# Varying a nanobody against GK0828

The target is UPF0738 protein GK0828, from Bacillaceae.

Target sequence: MNEKWIVERVEREGGRLWLYVNDAPVPLARVTPKRHMLVDSDALAFAYILETDDRFLYVMIPKPWWPELKAALDAKEPVWLRCGERTLELEQFHDELSYLLENIRGNANYGEALEQAVQDVFFEQ

Starting nanobody, numbered sequentially rather than by an antibody scheme: QWQLVESGGGLVQAGGSLRLSCTASGFTVSNYIMGWYRQTAGNEREWVAAILRGDLALYADSVKGRFTISRDNAKNTVYLQMNSLKPEDTAVYYCAAFDLGSIFSASGVKYWGQGTPVTVSS

Co-folded model of the target and the binder:
Amino acid sequence: MNEKWIVERVEREGGRLWLYVNDAPVPLARVTPKRHMLVDSDALAFAYILETDDRFLYVMIPKPWWPELKAALDAKEPVWLRCGERTLELEQFHDELSYLLENIRGNANYGEALEQAVQDVFFEQ
Amino acid sequence: QWQLVESGGGLVQAGGSLRLSCTASGFTVSNYIMGWYRQTAGNEREWVAAILRGDLALYADSVKGRFTISRDNAKNTVYLQMNSLKPEDTAVYYCAAFDLGSIFSASGVKYWGQGTPVTVSS
Repeated sequence: MNEKWIVERVEREGGRLWLYVNDAPVPLARVTPKRHMLVDSDALAFAYILETDDRFLYVMIPKPWWPELKAALDAKEPVWLRCGERTLELEQFHDELSYLLENIRGNANYGEALEQAVQDVFFEQ
Repeated sequence: QWQLVESGGGLVQAGGSLRLSCTASGFTVSNYIMGWYRQTAGNEREWVAAILRGDLALYADSVKGRFTISRDNAKNTVYLQMNSLKPEDTAVYYCAAFDLGSIFSASGVKYWGQGTPVTVSS
């Protein structure tokens, strides 16, 4: 149904958060960032929406990388997708992530596991 | 106290069009991601389309370019315009309301409609 590209590594470098995907089935030059994010409660992953000419694709950022998302959010670092030599800025990433975090916080419809994980990484000090 | 009511289903020949409607009562559609699922006999419900905040519309690969989801907030109603229908589009179509940000699983649906059958003959 939906094409999911799983982030396999992240790196904070040069004032940016880099999200690495391997084996992208569509070249990054053919995708457009859609400036929207969703969450996959079952996978405990955030999803950034991309579009090709004929379908939507989702950059999936599973929970192990959320501490780096938190750090980049706090530092206001732009988020970039990388696959090999190709890069793409994920526009509106921080605004969309912040919106999701506030909606998940205290919302039972998202499920206890997701609510707790979000609380632990993004709202604990 | 809440309700989603689908209408507009029916029998249509391949290549034809139908417009499904889903009217909500007891809640405001603009506060949710609204969407459509469909189900054939013996299968799990399949996601078809969703409309997000800012009216970004998402579609399953199988319907992109043929189906259009839209929303009329004044009528508290969501539409699915289905063009260039194929026999494989035959299903019961369900309107769904999601809390924001959670469309990847049918278990994340907060409100379901009762379904409206669509049959596309060859």

All structures and outcomes here are model predictions, untested by experiment.

## The CDR2 edge and accompanying CDR3 positions

Q: Binder Leu56 rests against target Lys34 and His36, while binder Ala106 has no steady partner. Is Leu56Phe + Ala106Val predicted to bind more strongly than the starting baseline?

A: Yes, more strongly, and it becomes the baseline. The new ring keeps both neighbours and reaches target Ile49 and Phe56. Val106 makes no steady contact, so the added hydrophobic packing is the likelier cause.

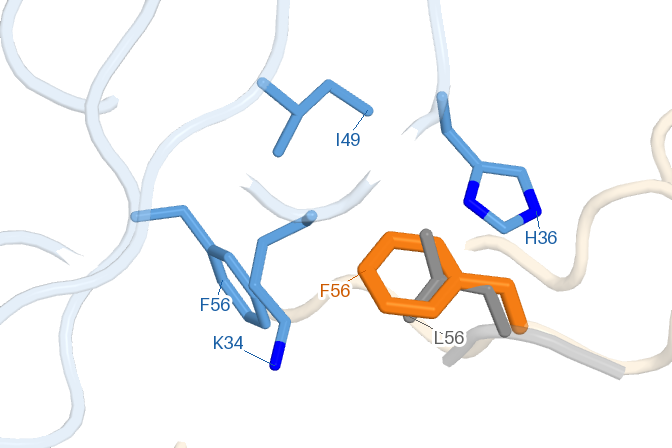
Leu56Phe, with the old side chain gray, the new one orange, and target Lys34, His36, Ile49 and Phe56 blue. These views use one predicted model apiece and draw its polar contacts as dashes; a bond that most other predictions lack is treated as absent in the text.

Q: Binder Arg53 forms a salt bridge with target Glu96, a backbone hydrogen bond to His36 and a contact with Tyr99. Binder Gly101 grazes target Val39 and Tyr110. Does predicted binding fall after Arg53Gly + Gly101Ser?

A: Yes, sharply, and no reliable complex emerges. Losing the charge pair may be responsible, as may crowding from the serine.

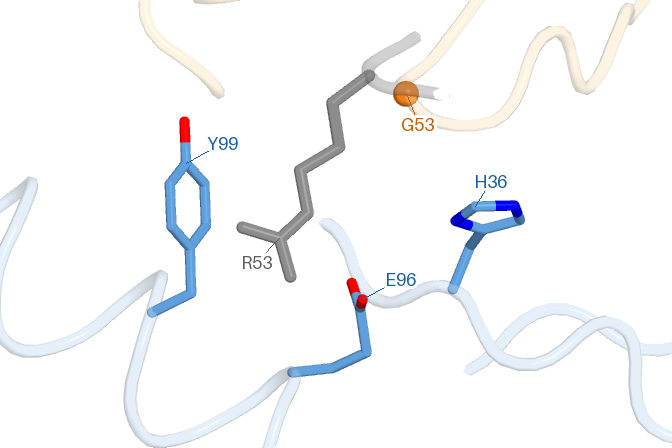
Arg53Gly beside target His36, Glu96 and Tyr99.

Q: Arg53Met + Phe104Glu replaces that same arginine and a ring lying against target Lys4, Leu38 and Tyr58. Would predicted binding stay the same?

A: No, it would drop greatly, leaving the binding geometry uncertain. Methionine cannot form the salt bridge, and glutamate brings charge to a partly hydrophobic patch. Either could hurt.

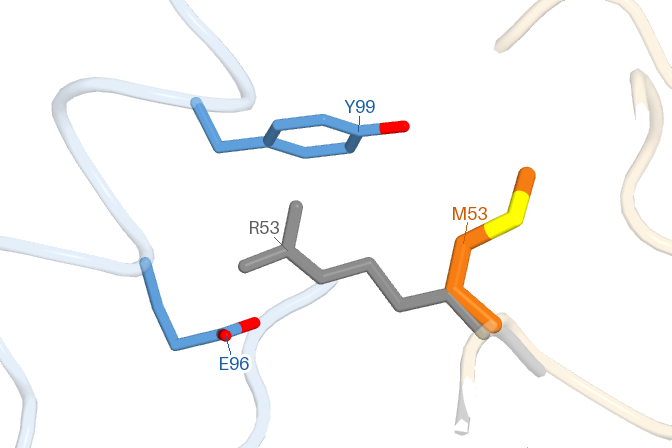
Arg53Met overlaid on the baseline pose, near target Glu96 and Tyr99.

Q: Binder Phe56 touches target Lys34, His36, Ile49 and Phe56; binder Lys110 skims target Asn109. Claim: Phe56Arg + Lys110Leu improves predicted binding. Agree or disagree?

A: Disagree; it is far worse, with no dependable placement. Arginine plausibly sacrifices hydrophobic packing while bringing like charge near target Lys34.

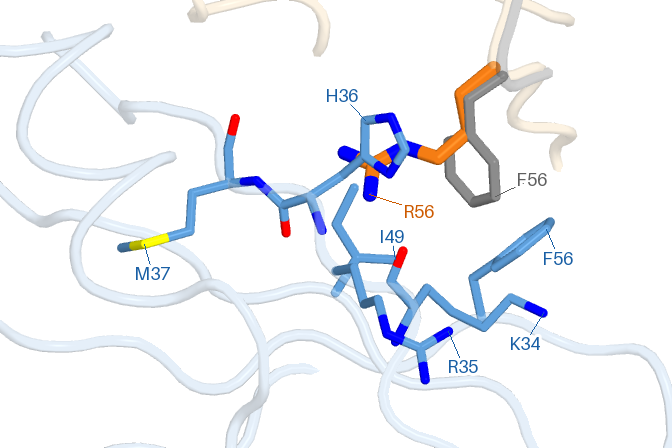
Phe56Arg overlaid on the baseline pose, near target Lys34, His36, Ile49 and Phe56.

Q: Binder Leu52 sits against target His36 and Leu38; binder Ser102 brushes target Val39 and Ser41. Would Leu52Tyr + Ser102Gly be expected to bind any differently?

A: Yes, far more weakly, and its position is unresolved. Tyrosine may be too bulky here, while glycine may loosen CDR3.

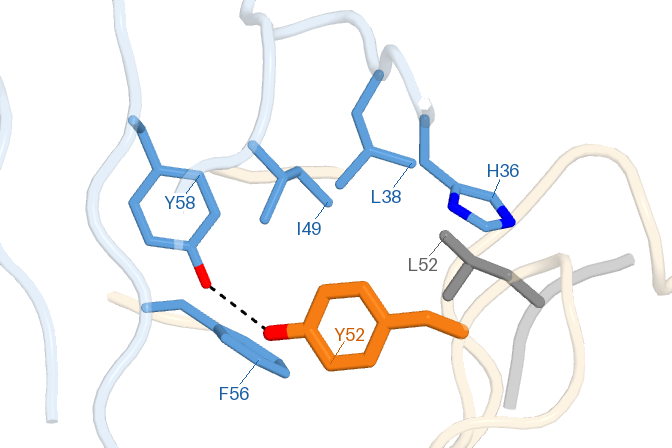
Leu52Tyr among target His36, Leu38, Ile49, Phe56 and Tyr58.

Q: Leu52Phe + Ser107Glu replaces the same leucine and a serine hydrogen-bonded to target Asp42. Classify predicted binding as increased, decreased or unchanged.

A: Greatly decreased, again without a trustworthy complex. A second poor result with a ring at binder position 52 suggests limited room, though glutamate could also repel target Asp42.

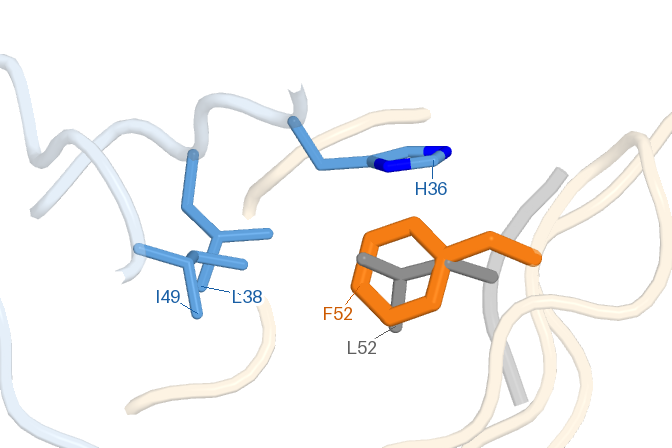
Leu52Phe beside target His36, Leu38 and Ile49.

Q: Binder Arg53 engages target His36, Glu96 and Tyr99; binder Leu100 leans on target Tyr99 and Asn103. Is Arg53Ile + Leu100Met a stronger predicted binder than the baseline?

A: No, much weaker. Ile53 only grazes target Tyr99, Met100 shifts to target Tyr110, and binder Asp99 loses its hydrogen bond to target Asn109. Both replacements seem to loosen the hold on the target's helices.

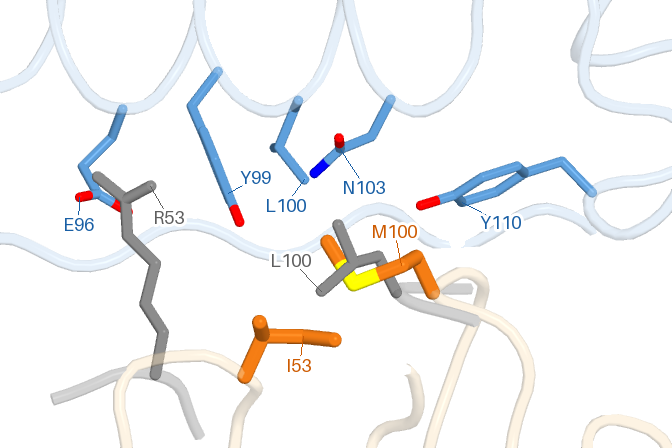
Arg53Ile + Leu100Met near target Glu96, Tyr99, Asn103 and Tyr110.

Q: Phe56Asp + Ser107Arg replaces the ring touching target Lys34, His36, Ile49 and Phe56, and the serine bonded to target Asp42. Does predicted binding go down?

A: Yes, steeply, with no convincing arrangement. Both new charges have potential opposite partners nearby, but these probably cannot repay the lost hydrophobic packing.

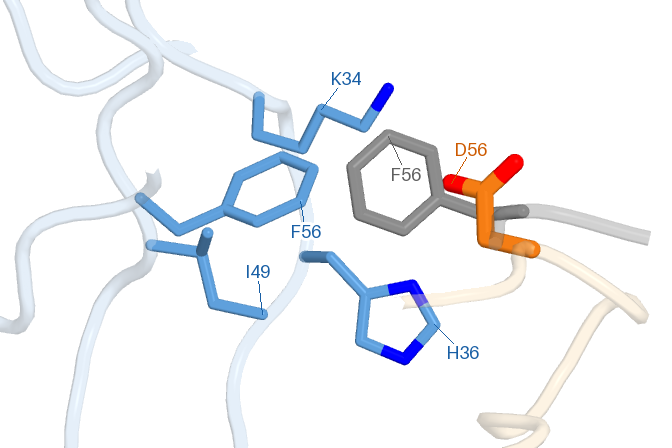
Phe56Asp beside target Lys34, His36, Ile49 and Phe56.

Q: Binder Leu58 meets target Ile49 and Phe56; binder Ser105 hydrogen-bonds to target Asp42. With only Leu58Phe + Ser105Thr changed, would modelled binding hold steady?

A: No, it would decrease greatly. Phe58 keeps target Phe56 but trades Ile49 for Leu38 and Tyr58, and Thr105 scarcely reaches target Asp42. A poorer fit on the strands or the lost hydrogen bond could be the cause.

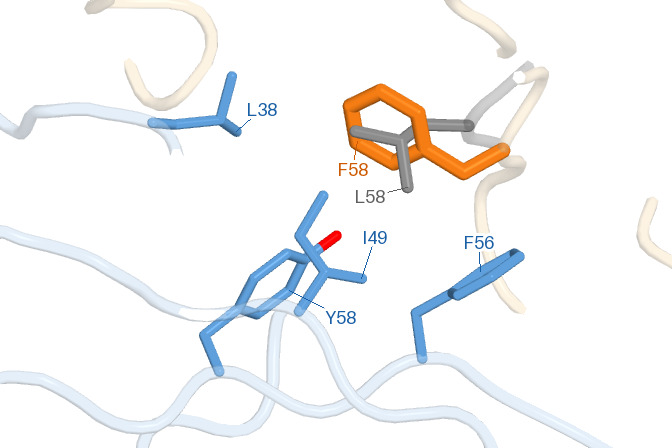
Leu58Phe among target Leu38, Ile49, Phe56 and Tyr58.

## CDR3 between strand and helices

Q: Binder Leu100 contacts target Tyr99 and Asn103, while binder Ser102 lightly touches target Val39 and Ser41. Claim: Leu100Pro + Ser102Leu is a better predicted binder. Agree or disagree?

A: Agree, and both replacements carry forward. Pro100 keeps those contacts and has a backbone hydrogen bond to target Tyr110; Leu102 nestles against target Val39 and Tyr110. A stiffer loop and added hydrophobic burial may outweigh the contacts that binder Leu52, Asp99 and Ser105 lose with target Leu38, Asn109 and Asp42, respectively.

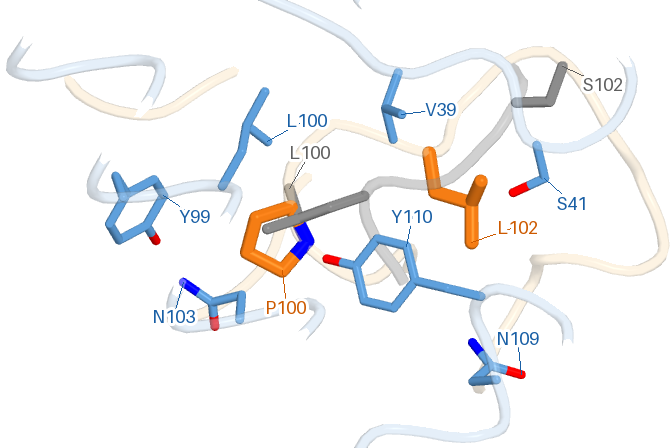
Leu100Pro + Ser102Leu near target Val39, Tyr99, Asn103 and Tyr110.

Q: Binder Asp99 hydrogen-bonds to target Asn109 and touches Tyr110; binder Ile103 lies on target Leu38. Would Asp99Leu + Ile103Val alter predicted binding?

A: No, essentially not, so the baseline stays. Leu99 contacts the same two residues, Val103 keeps target Leu38, and binder Phe104 gains target Val39 and Ala47. Extra packing perhaps offsets the missing hydrogen bond.

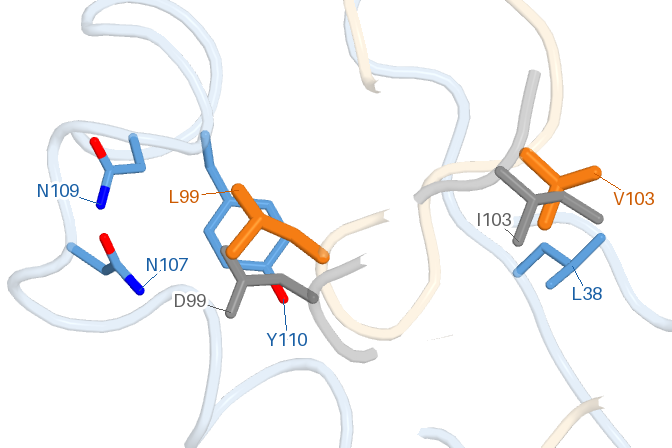
Asp99Leu + Ile103Val near target Leu38, Asn107, Asn109 and Tyr110.

Q: Binder Pro100 engages target Tyr99, Asn103 and Tyr110; binder Gly108 has a backbone hydrogen bond to target Asn109. Classify predicted binding after Pro100Leu + Gly108Pro: increased, decreased or unchanged.

A: Decreased. Both positions keep their backbone hydrogen bonds, but the leucine loses target Asn103. This fits a preference for proline at binder position 100, although Pro108 might itself strain the loop.

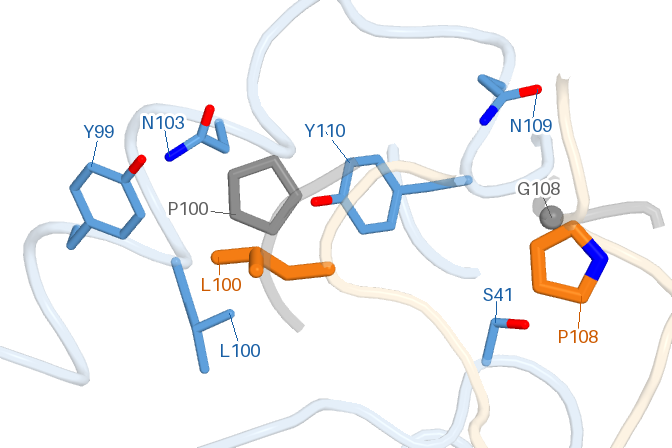
Pro100Leu + Gly108Pro near target Tyr99, Asn103, Asn109 and Tyr110.

Q: Binder Leu102 touches target Val39 and Tyr110, and binder Phe104 touches target Leu38 and Tyr58. Is Leu102Ile + Phe104Ile expected to bind more strongly?

A: No, more weakly. Ile102 makes only glancing contacts, Ile104 has no steady partner, and binder Asp99 loses its hydrogen bond. Although binder Ile103 gains contacts with target Val39 and Asp40, the new side chains, branched close to the backbone, apparently fit less well.

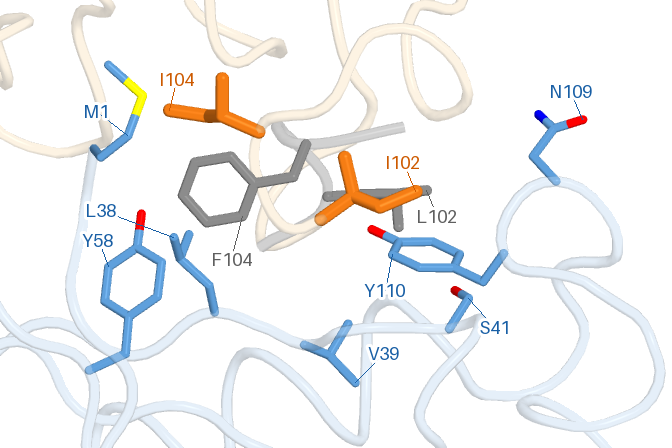
Leu102Ile + Phe104Ile near target Leu38, Val39, Tyr58 and Tyr110.

## Both loops and the acidic patches

Q: Binder Gly54 has no steady contact, and binder Gly108 bonds through its backbone to target Asn109. Does predicted binding fall after Gly54Tyr + Gly108Asn?

A: No, it rises, making this the baseline. Tyr54 merely brushes target His36 and Glu96, and Asn108 brushes target Ser41, which explains little. Binder Ile103 gains a backbone hydrogen bond with target Val39 and packing against Val39 and Asp40, while binder Asp99 and Phe104 release target Asn109 and Tyr58, respectively. Replacing flexible glycines may reshape the loops.

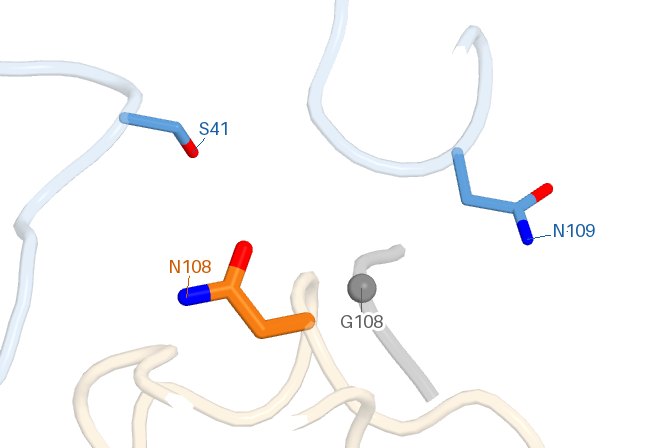
Gly108Asn beside target Ser41 and Asn109.

Q: Binder Phe56 now touches target Lys34, His36 and Ile49, and binder Ser105 has no steady partner. Would predicted binding stay the same with Phe56Leu + Ser105Lys?

A: No, it would increase, and both replacements are kept. Lys105 forms salt bridges with target Asp40 and Asp42. Leu56 gives up only target Ile49, and binder Trp47 takes over from Lys64 against target Phe56. The new charge pairing is the likeliest benefit.

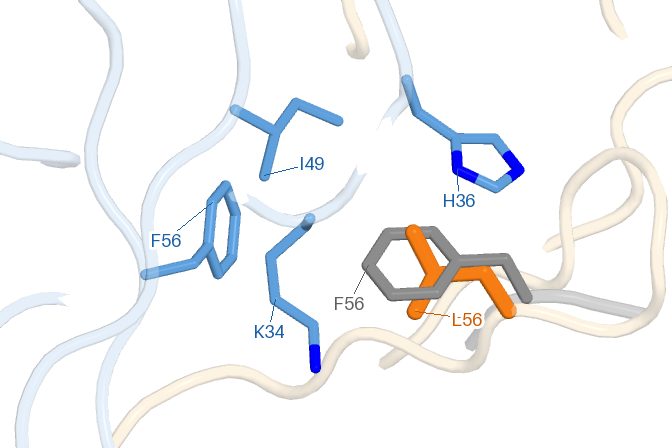
Phe56Leu beside target Lys34, His36, Ile49 and Phe56.

Q: Binder Arg53 still engages target His36, Glu96 and Tyr99; binder Asp99 rests on target Tyr110. Claim: Arg53Trp + Asp99Gln improves predicted binding. Agree or disagree?

A: Disagree; it is far worse. Trp53 hydrogen-bonds to target His36 and Glu96 and touches Leu38, but offers no salt bridge. Gln99 only skims target Asn109, and binder Pro100 loses target Tyr99 and Asn103. The new contacts seemingly cannot replace the charge pair and helix packing.

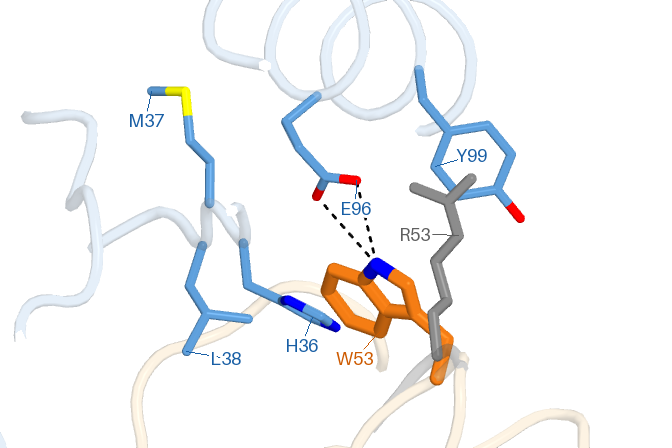
Arg53Trp among target His36, Leu38, Glu96 and Tyr99.

Q: Binder Phe104 lies on target Leu38, and binder Lys105 pairs with target Asp40 and Asp42. Would Phe104His + Lys105Arg be predicted to bind differently?

A: Yes, more weakly. His104 leaves target Leu38 and hydrogen-bonds to Tyr58. Arg105 keeps a salt bridge only with target Asp40 and approaches the target's positive Lys4. Lost hydrophobic contact and poorer charge pairing may both contribute, though contacts also shift elsewhere.

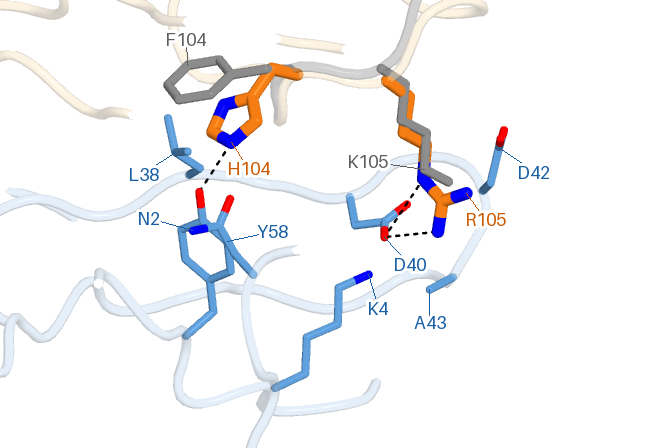
Phe104His + Lys105Arg near target Lys4, Leu38, Asp40, Asp42 and Tyr58.

## The whole interface

The best design, predicted to bind far better than the start, carries Gly54Tyr + Leu100Pro + Ser102Leu + Ser105Lys + Ala106Val + Gly108Asn.

Final sequence: QWQLVESGGGLVQAGGSLRLSCTASGFTVSNYIMGWYRQTAGNEREWVAAILRYDLALYADSVKGRFTISRDNAKNTVYLQMNSLKPEDTAVYYCAAFDPGLIFKVSNVKYWGQGTPVTVSS

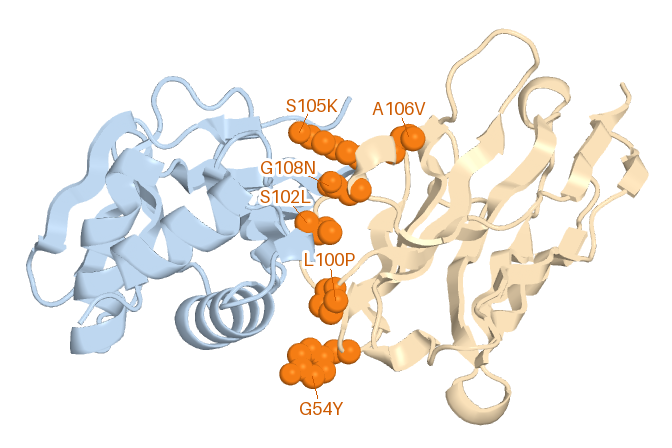
The final complex, with the target pale blue, the binder pale orange and side chains that differ from the start as orange spheres.

Because replacements come in pairs, single-position preferences are inferences. In CDR2, the predictions favor Arg53 opposite target Glu96, leucines at 52 and 58, and leucine or phenylalanine at 56, covering the surface around target His36 and Ile49. Framework Asp61 and Lys64, never varied, pair with target Arg55 and Glu51.

In CDR3, they favor Pro100 and Leu102 against the target's helices, Gly101 and Ile103 bonding to the backbone of target Val39, Phe104 on target Leu38, and Lys105 between target Asp40 and Asp42. They discourage removing the binder's Arg53, placing rings at 52 or 58, adding charge at 56, and exchanging Phe104 for a smaller or polar side chain.